# Refining a minibinder against translation initiation factor IF-3

The target is translation initiation factor IF-3: MPTKPTKNNDGNRRRDRGDQTRINERIRAPRVRVVTANGDQLGVMNTRDALEKAKALGLDLVEVAGNADPPVCRVVDYGKYKYQQAKLQKNNKSRTVKLKEIKLRIGTDTNDYNVKMARTESFLDHGHKVRFQLRFRGRENAHQELGYDVFNKVIADMKTMAQVDQAPRLAGNTMHMVLSPLPAQQRVKKFTAHLDKDFDSEDSAFDAEDDE

The starting design is a 75-residue, three-helix minibinder: DDEEEYRFYSNFIRDELIFIFALIGNPNEDYDEAFQLAWDIIISRFPDLSEEERERLRREFEREFRRRYERRRRQ

Predicted complex (target, then binder):
């Protein structure tokens, strides 16, 4: 239903979420909690004193948690902070829901099929839709029921991960269907259990470095 | 490419967690309050996520946050 697309003259042009960062004199809270670039907590102080400390270091005071009480600010180089923010927003756009494509053949062997199903589960678990494409070759066009058999197997194998968004349809010599992910709480992976162990192993190595 | 993107994201999360635990300081604080502060910091960096993407990020982030929170308590 209608939102609040109202533009205002107070600088909150929809308060575009990525552009709400308050820095330096734009920080409105009277007191803030300050952490330096080196990770030292300086504690709670009035905002003017925090700003003077940042200026003395040749850095900026950046509000990073405005909803906290008191708000939390970092003392950092704002140029570096903005660079990181721009890169995160670029990566954030790449994390939007997308339509991923998986190609199959009538004669796909079991190992290749299982790899593709594991990839399908990964896409679905990230919230993406998955479009399956099966191209018929030559004489295979006389046996289109085999294409439906492949897609029906995929639907059955993905029953705990997805629902059919677009039923199998033939277009020329290619059959397509689209699966949409189930709600996250209902998903149960079957094909990536072994691969998920390797994925978790990377996290373990990451933890080892984090100890100190 | 996907490897570079993953490495950047992982490094970002690691660095933000270091900052967050410097902010929290002593692990005596209530876990839920500590996590809520951490989450507010992280989610502010991802303003355009759908609810599903946000929930996935929350689960991934909380797994890493909890692991480190509990490690610090044992020290």

The binder spans two neighboring surfaces. Its F8, F12, R45 and F46 gather around L88 on a target helix, while its F19 and L23 rest on strands carrying the target's V35, V64 and V72. Binder E16 pairs with target R74, and arginines on the binder's third helix reach the target's acidic tail.

All structures and outcomes here come from computation, not from experiment. Each candidate adds substitutions to the best design so far.

## 1. E5L, I43L and S44N

With E5L, I43L and S44N, the candidate scores below the starting design. Binder E5, on helix 1, lies against target N91 and hydrogen-bonds to target S94, a bond that leucine's side chain cannot make. The other two positions, on helix 2, have little or no contact. The candidate has no reliable modelled pose, so the missing bond is only a possible cause.

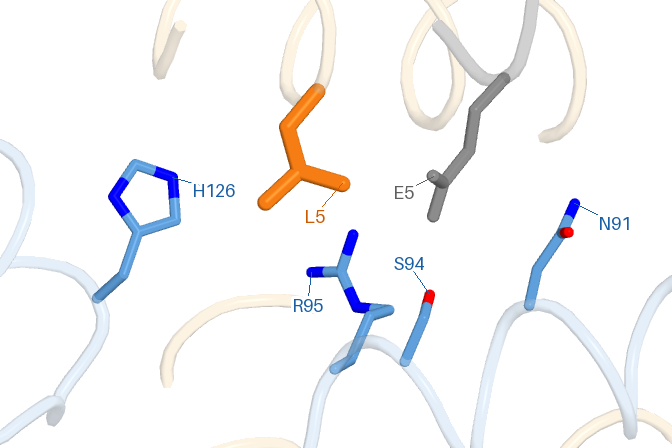
E5L overlaid on the earlier pose near target N91, S94 and R95, with the old side chain gray, the new one orange and target residues blue. Dashes in these pictures mark polar contacts in a single prediction; a bond that most other predictions lack is treated as absent in the text.

## 2. F19W, L37I and R56Y

Together, F19W, L37I and R56Y are predicted to be harmful. On helix 1, F19 sits against the target's V35, V64 and R74, whereas binder L37 and R56 only graze the surface. Tryptophan adds bulk, isoleucine branches closer to the backbone and tyrosine removes a charge. Without a dependable model of the complex, their effects cannot be separated.

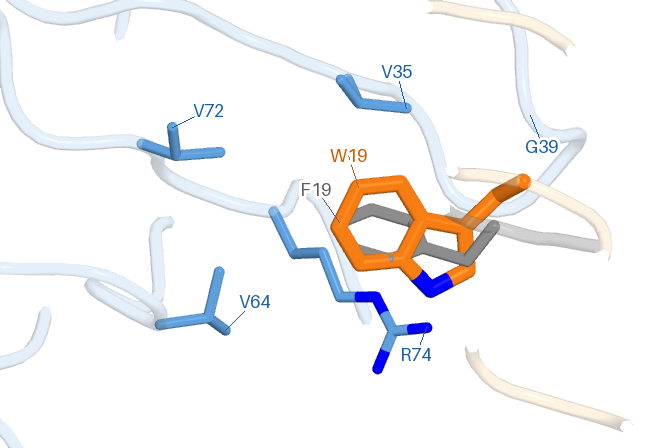
F19W overlaid on the earlier pose, beside target V35, V64 and R74.

## 3. Y6F and Y9R

The candidate carrying Y6F and Y9R is predicted to bind more weakly. On helix 1, Y6 has no consistent partner, but Y9 leans on target R95. An arginine there could bring two positive charges together, although the new binding geometry is too uncertain to confirm it.

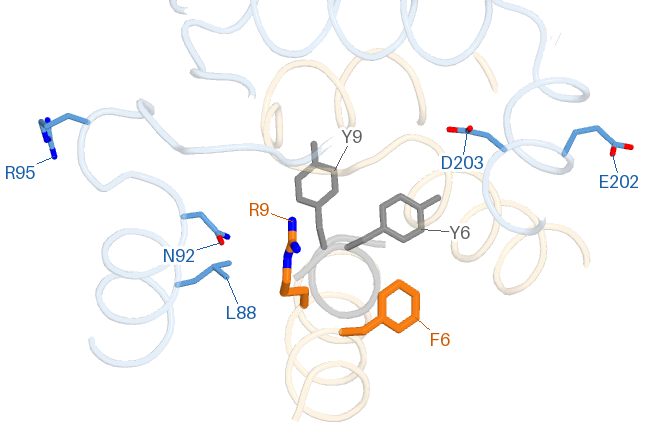
Y9R and Y6F with target L88, N92, R95, E202 and D203.

## 4. E16D, S44N and R71H

Combining E16D, S44N and R71H gives a candidate that scores below the start. Binder E16 forms a salt bridge with target R74, and binder R71 does so with target D207 and D211. Aspartate has a shorter reach and histidine is mostly neutral, so both pairings may suffer. No trustworthy pose emerges to show this, or what N44 does.

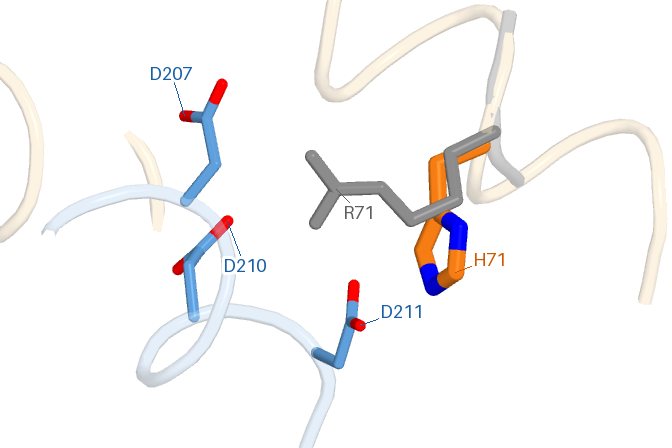
R71H placed on the earlier pose, near target D207, D210 and D211.

## 5. A22Q, L23H and E53W

A22Q, L23H and E53W are predicted to be harmful as a set. Late in helix 1, A22 touches target G39, and L23 nestles among target R33, V35 and V72. Polar histidine may suit those valines poorly. Binder E53, on helix 3, only brushes target T96. The candidate cannot be placed with confidence, leaving the cause open.

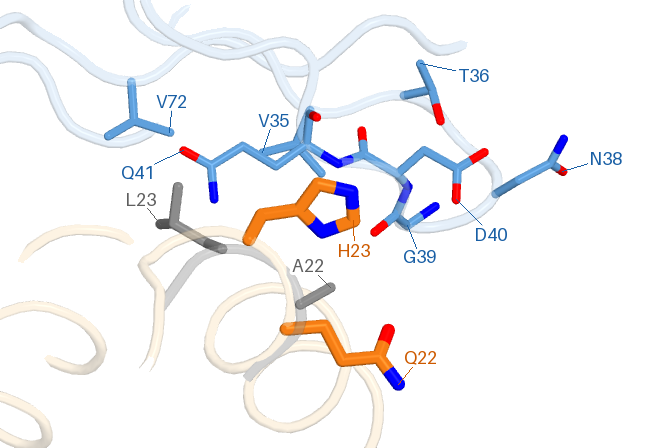
L23H and A22Q on the earlier pose, with target V35, G39, Q41 and V72.

## 6. F8N, E53D and R67K

With F8N, E53D and R67K, the binder is predicted to bind more weakly, so the start remains the best design so far. On helix 1, F8 covers target K87, L88 and N91, and a small polar asparagine would probably offer less packing. The two helix 3 substitutions preserve charge, though R67K could alter a salt bridge to target D207. The resulting pose is unresolved.

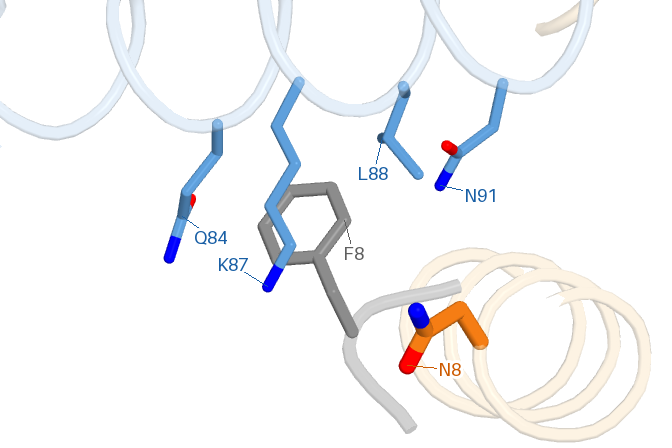
F8N beside target Q84, K87, L88 and N91.

## 7. A22S, S44N and R45F

The candidate with A22S, S44N and R45F scores above the start and becomes the best design so far. On helix 2, R45 packs against target Y81, Q85 and L88 but holds its charge near target R74. Phenylalanine gives up arginine's hydrogen bonds while keeping that packing, and plausibly relieves the repulsion.

As the pose shifts, binder N44 hydrogen-bonds to target Q85 and the backbone of target V64, a residue that serine only skims. The backbone of binder S22 bonds to target Q41. S44N also appears in candidates 1 and 4, so it does not guarantee a gain.

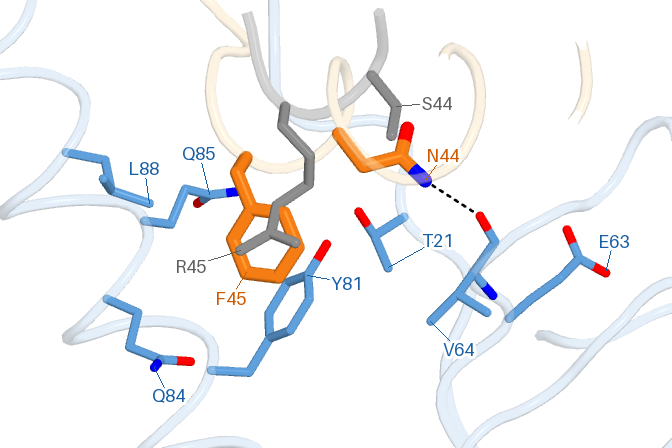
R45F and S44N among target V64, Y81, Q84, Q85 and L88.

## 8. I41L and F45L

Introducing I41L and F45L yields a candidate that scores far below the best design so far. On helix 2, I41 contacts target V64, and F45 contacts target Y81, Q85 and L88. Both replacements stay hydrophobic, yet no convincing complex is found, suggesting that shape matters at one or both positions.

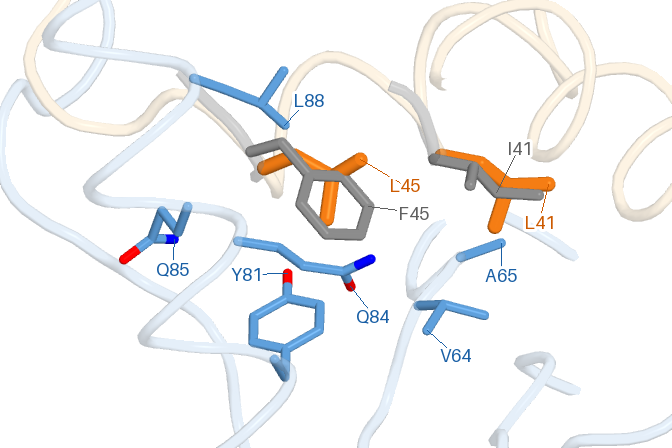
F45L and I41L overlaid on the earlier pose, with target V64, Y81, Q85 and L88.

## 9. F8E and I41M

The pair F8E and I41M is predicted to be very harmful. Glutamate puts a charge where binder F8 meets target K87 and L88, and methionine replaces a branched side chain against target V64 with a flexible one. Lost nonpolar packing may outweigh any attraction to the lysine, but there is no firm pose to inspect.

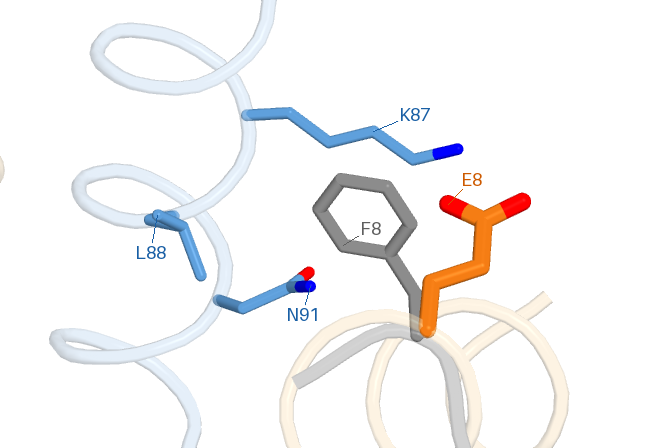
F8E set on the earlier pose, next to target K87, L88 and N91.

## 10. D1S, F19W and I43L

With D1S, F19W and I43L, the binder is predicted to bind more tightly, and all three are carried forward. W19 keeps phenylalanine's contacts with target V35 and R74 and extends to target G39. Binder positions 1 and 43 make no lasting contact before or after, so the larger ring is the most visible explanation. However, F19W is also part of the rejected candidate 2, so any benefit seems to depend on the surrounding sequence.

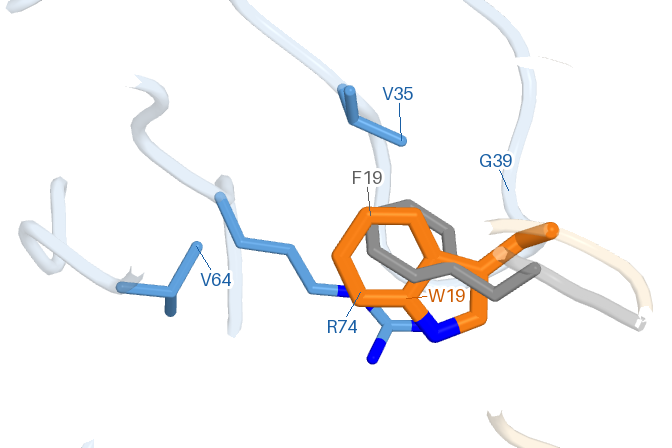
F19W with target V35, G39, V64 and R74, the old binder overlaid on the new pose.

## 11. P27M and D40E

P27M and D40E are predicted to be helpful together, and both are kept. On helix 2, D40 hardly reaches target V64 and N67. E40, one carbon longer, lies against target A65 and N67 and hydrogen-bonds to the backbone of G66 and N67, as well as to the N67 side chain. That reach probably matters more than binder M27, which sits in a loop and gains only a glancing contact with target R33.

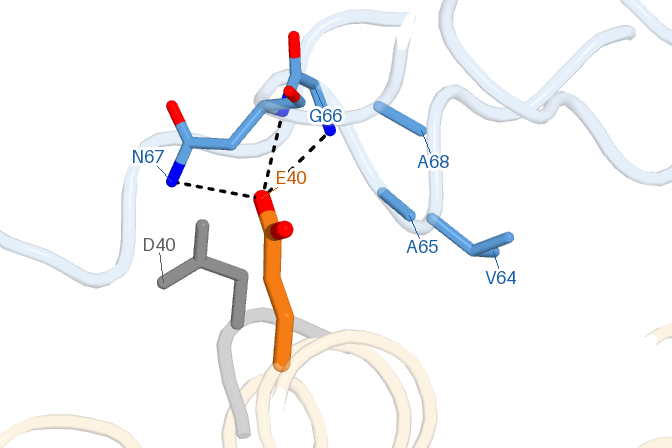
D40E alongside target V64, A65, G66, N67 and A68.

## 12. F8L and E51P

The F8L and E51P candidate scores above the best design so far and replaces it. L8 retains contact with target K87 and N91 but gives up L88, and in the adjusted pose binder I41 meets target A65. Binder position 51 has no steady partner either way, though proline might stabilize the start of helix 3. The contacts do not clearly explain the gain.

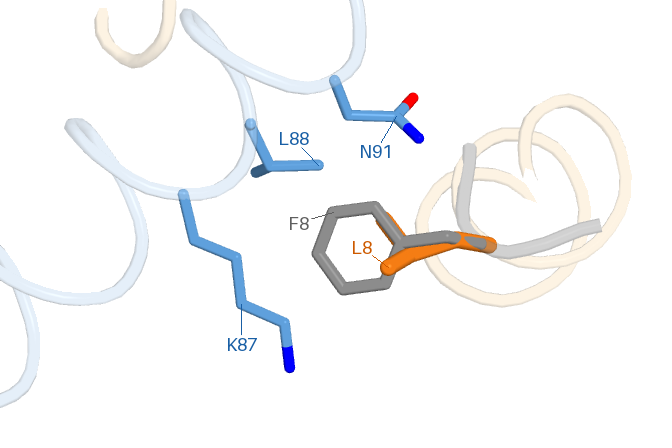
F8L near target K87, L88 and N91, the old binder overlaid on the new pose.

## 13. L8F and M27L

After L8F and M27L, the binder is predicted to bind more weakly. The restored phenylalanine touches target L88 in place of N91, while binder position 27 still only grazes target R33. The binder shifts, with I41 leaving target A65 and R56 losing its bond to the backbone of target H126. Leucine at position 8 may seat the binder better, but M27L could also contribute.

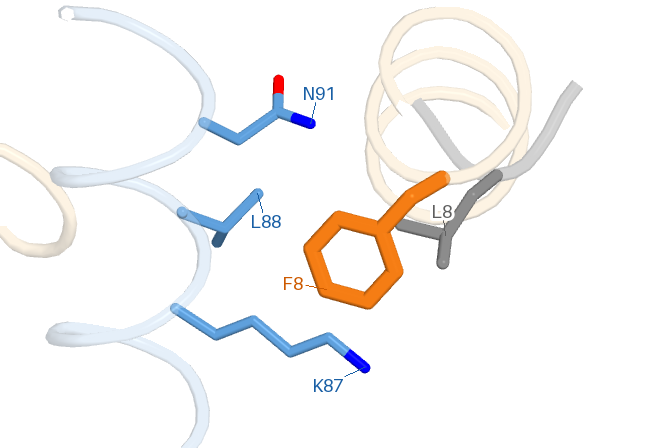
L8F with target K87, L88 and N91.

## 14. E5L, L8F and N44A

E5L, L8F and N44A together score far below the best design so far. L5 touches target N91 but lacks glutamate's hydrogen bonds to target N91 and S94. A44 keeps its backbone bond to target Q85 but loses the bond to target V64. F8 again trades target N91 for L88. The drop is larger than in candidate 13, which suggests that the polar contacts at position 5, 44 or both are valuable.

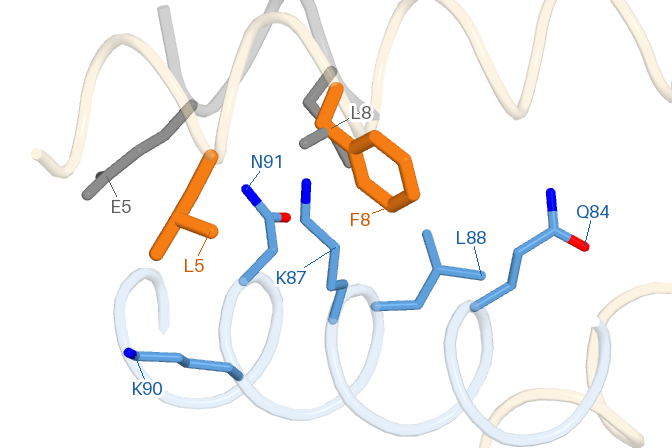
E5L and L8F near target K87, L88, K90 and N91, the old binder overlaid on the new pose.

## 15. Y9Q and F45L

Y9Q with F45L is predicted to be harmful, and neither is kept. Q9 still rests on target R95, as tyrosine does. L45 holds on to target Y81 and L88 but loses the ring's contacts with Q84 and Q85. Along with candidate 8, this points toward phenylalanine at position 45, although F45L is never tested alone.

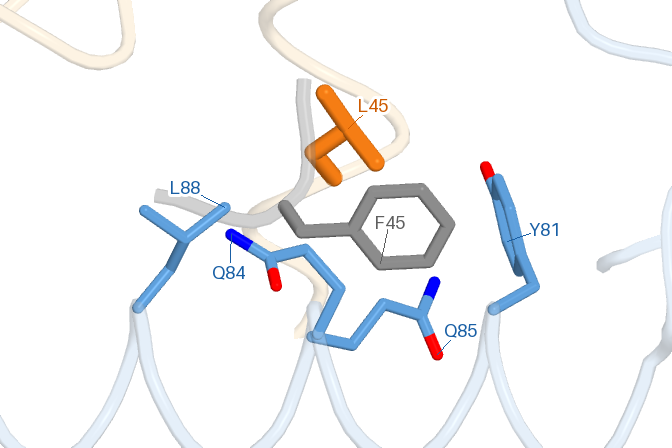
F45L among target Y81, Q84, Q85 and L88.

## The final design

Candidate 12 is the best overall, scoring far above the start with a confidently predicted interface. It carries D1S, F8L, F19W, A22S, P27M, D40E, I43L, S44N, R45F and E51P.

Its sequence is: SDEEEYRLYSNFIRDELIWIFSLIGNMNEDYDEAFQLAWEIILNFFPDLSPEERERLRREFEREFRRRYERRRRQ

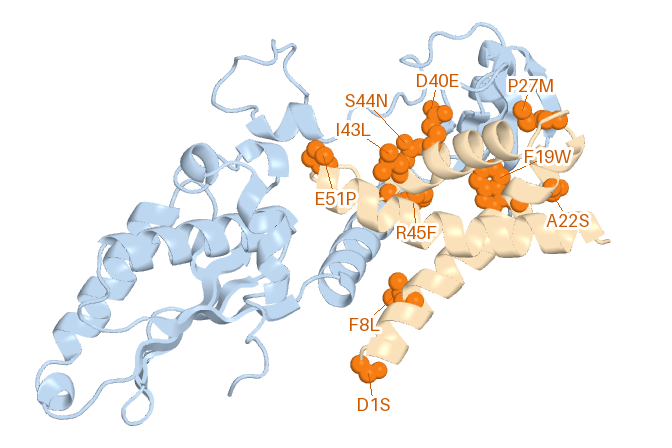
The final complex, with the target pale blue, the binder pale orange and side chains that differ from the start as orange spheres.

## What IF-3 wants from a binder

Because substitutions come in groups, preferences at single positions are inferences. Along the target helix, the predictions favor nonpolar packing: leucine at binder position 8, and phenylalanines at 12, 45 and 46 around target L88. Over the strands, they favor a large aromatic at 19, leucine at 23 and isoleucine at 41.

Around this core, the favored side chains are polar and able to reach a partner. Binder E40 bonds to the target's G66 and N67, N44 to the target's V64 backbone, S22 to target Q41 and E5 to target S94, while E16 pairs with target R74.

The predictions argue against positive charge near target R74 or R95, polar replacements at binder positions 8 and 23, leucine in place of the ring at 45, and removing the hydrogen-bonding groups at 5 and 44.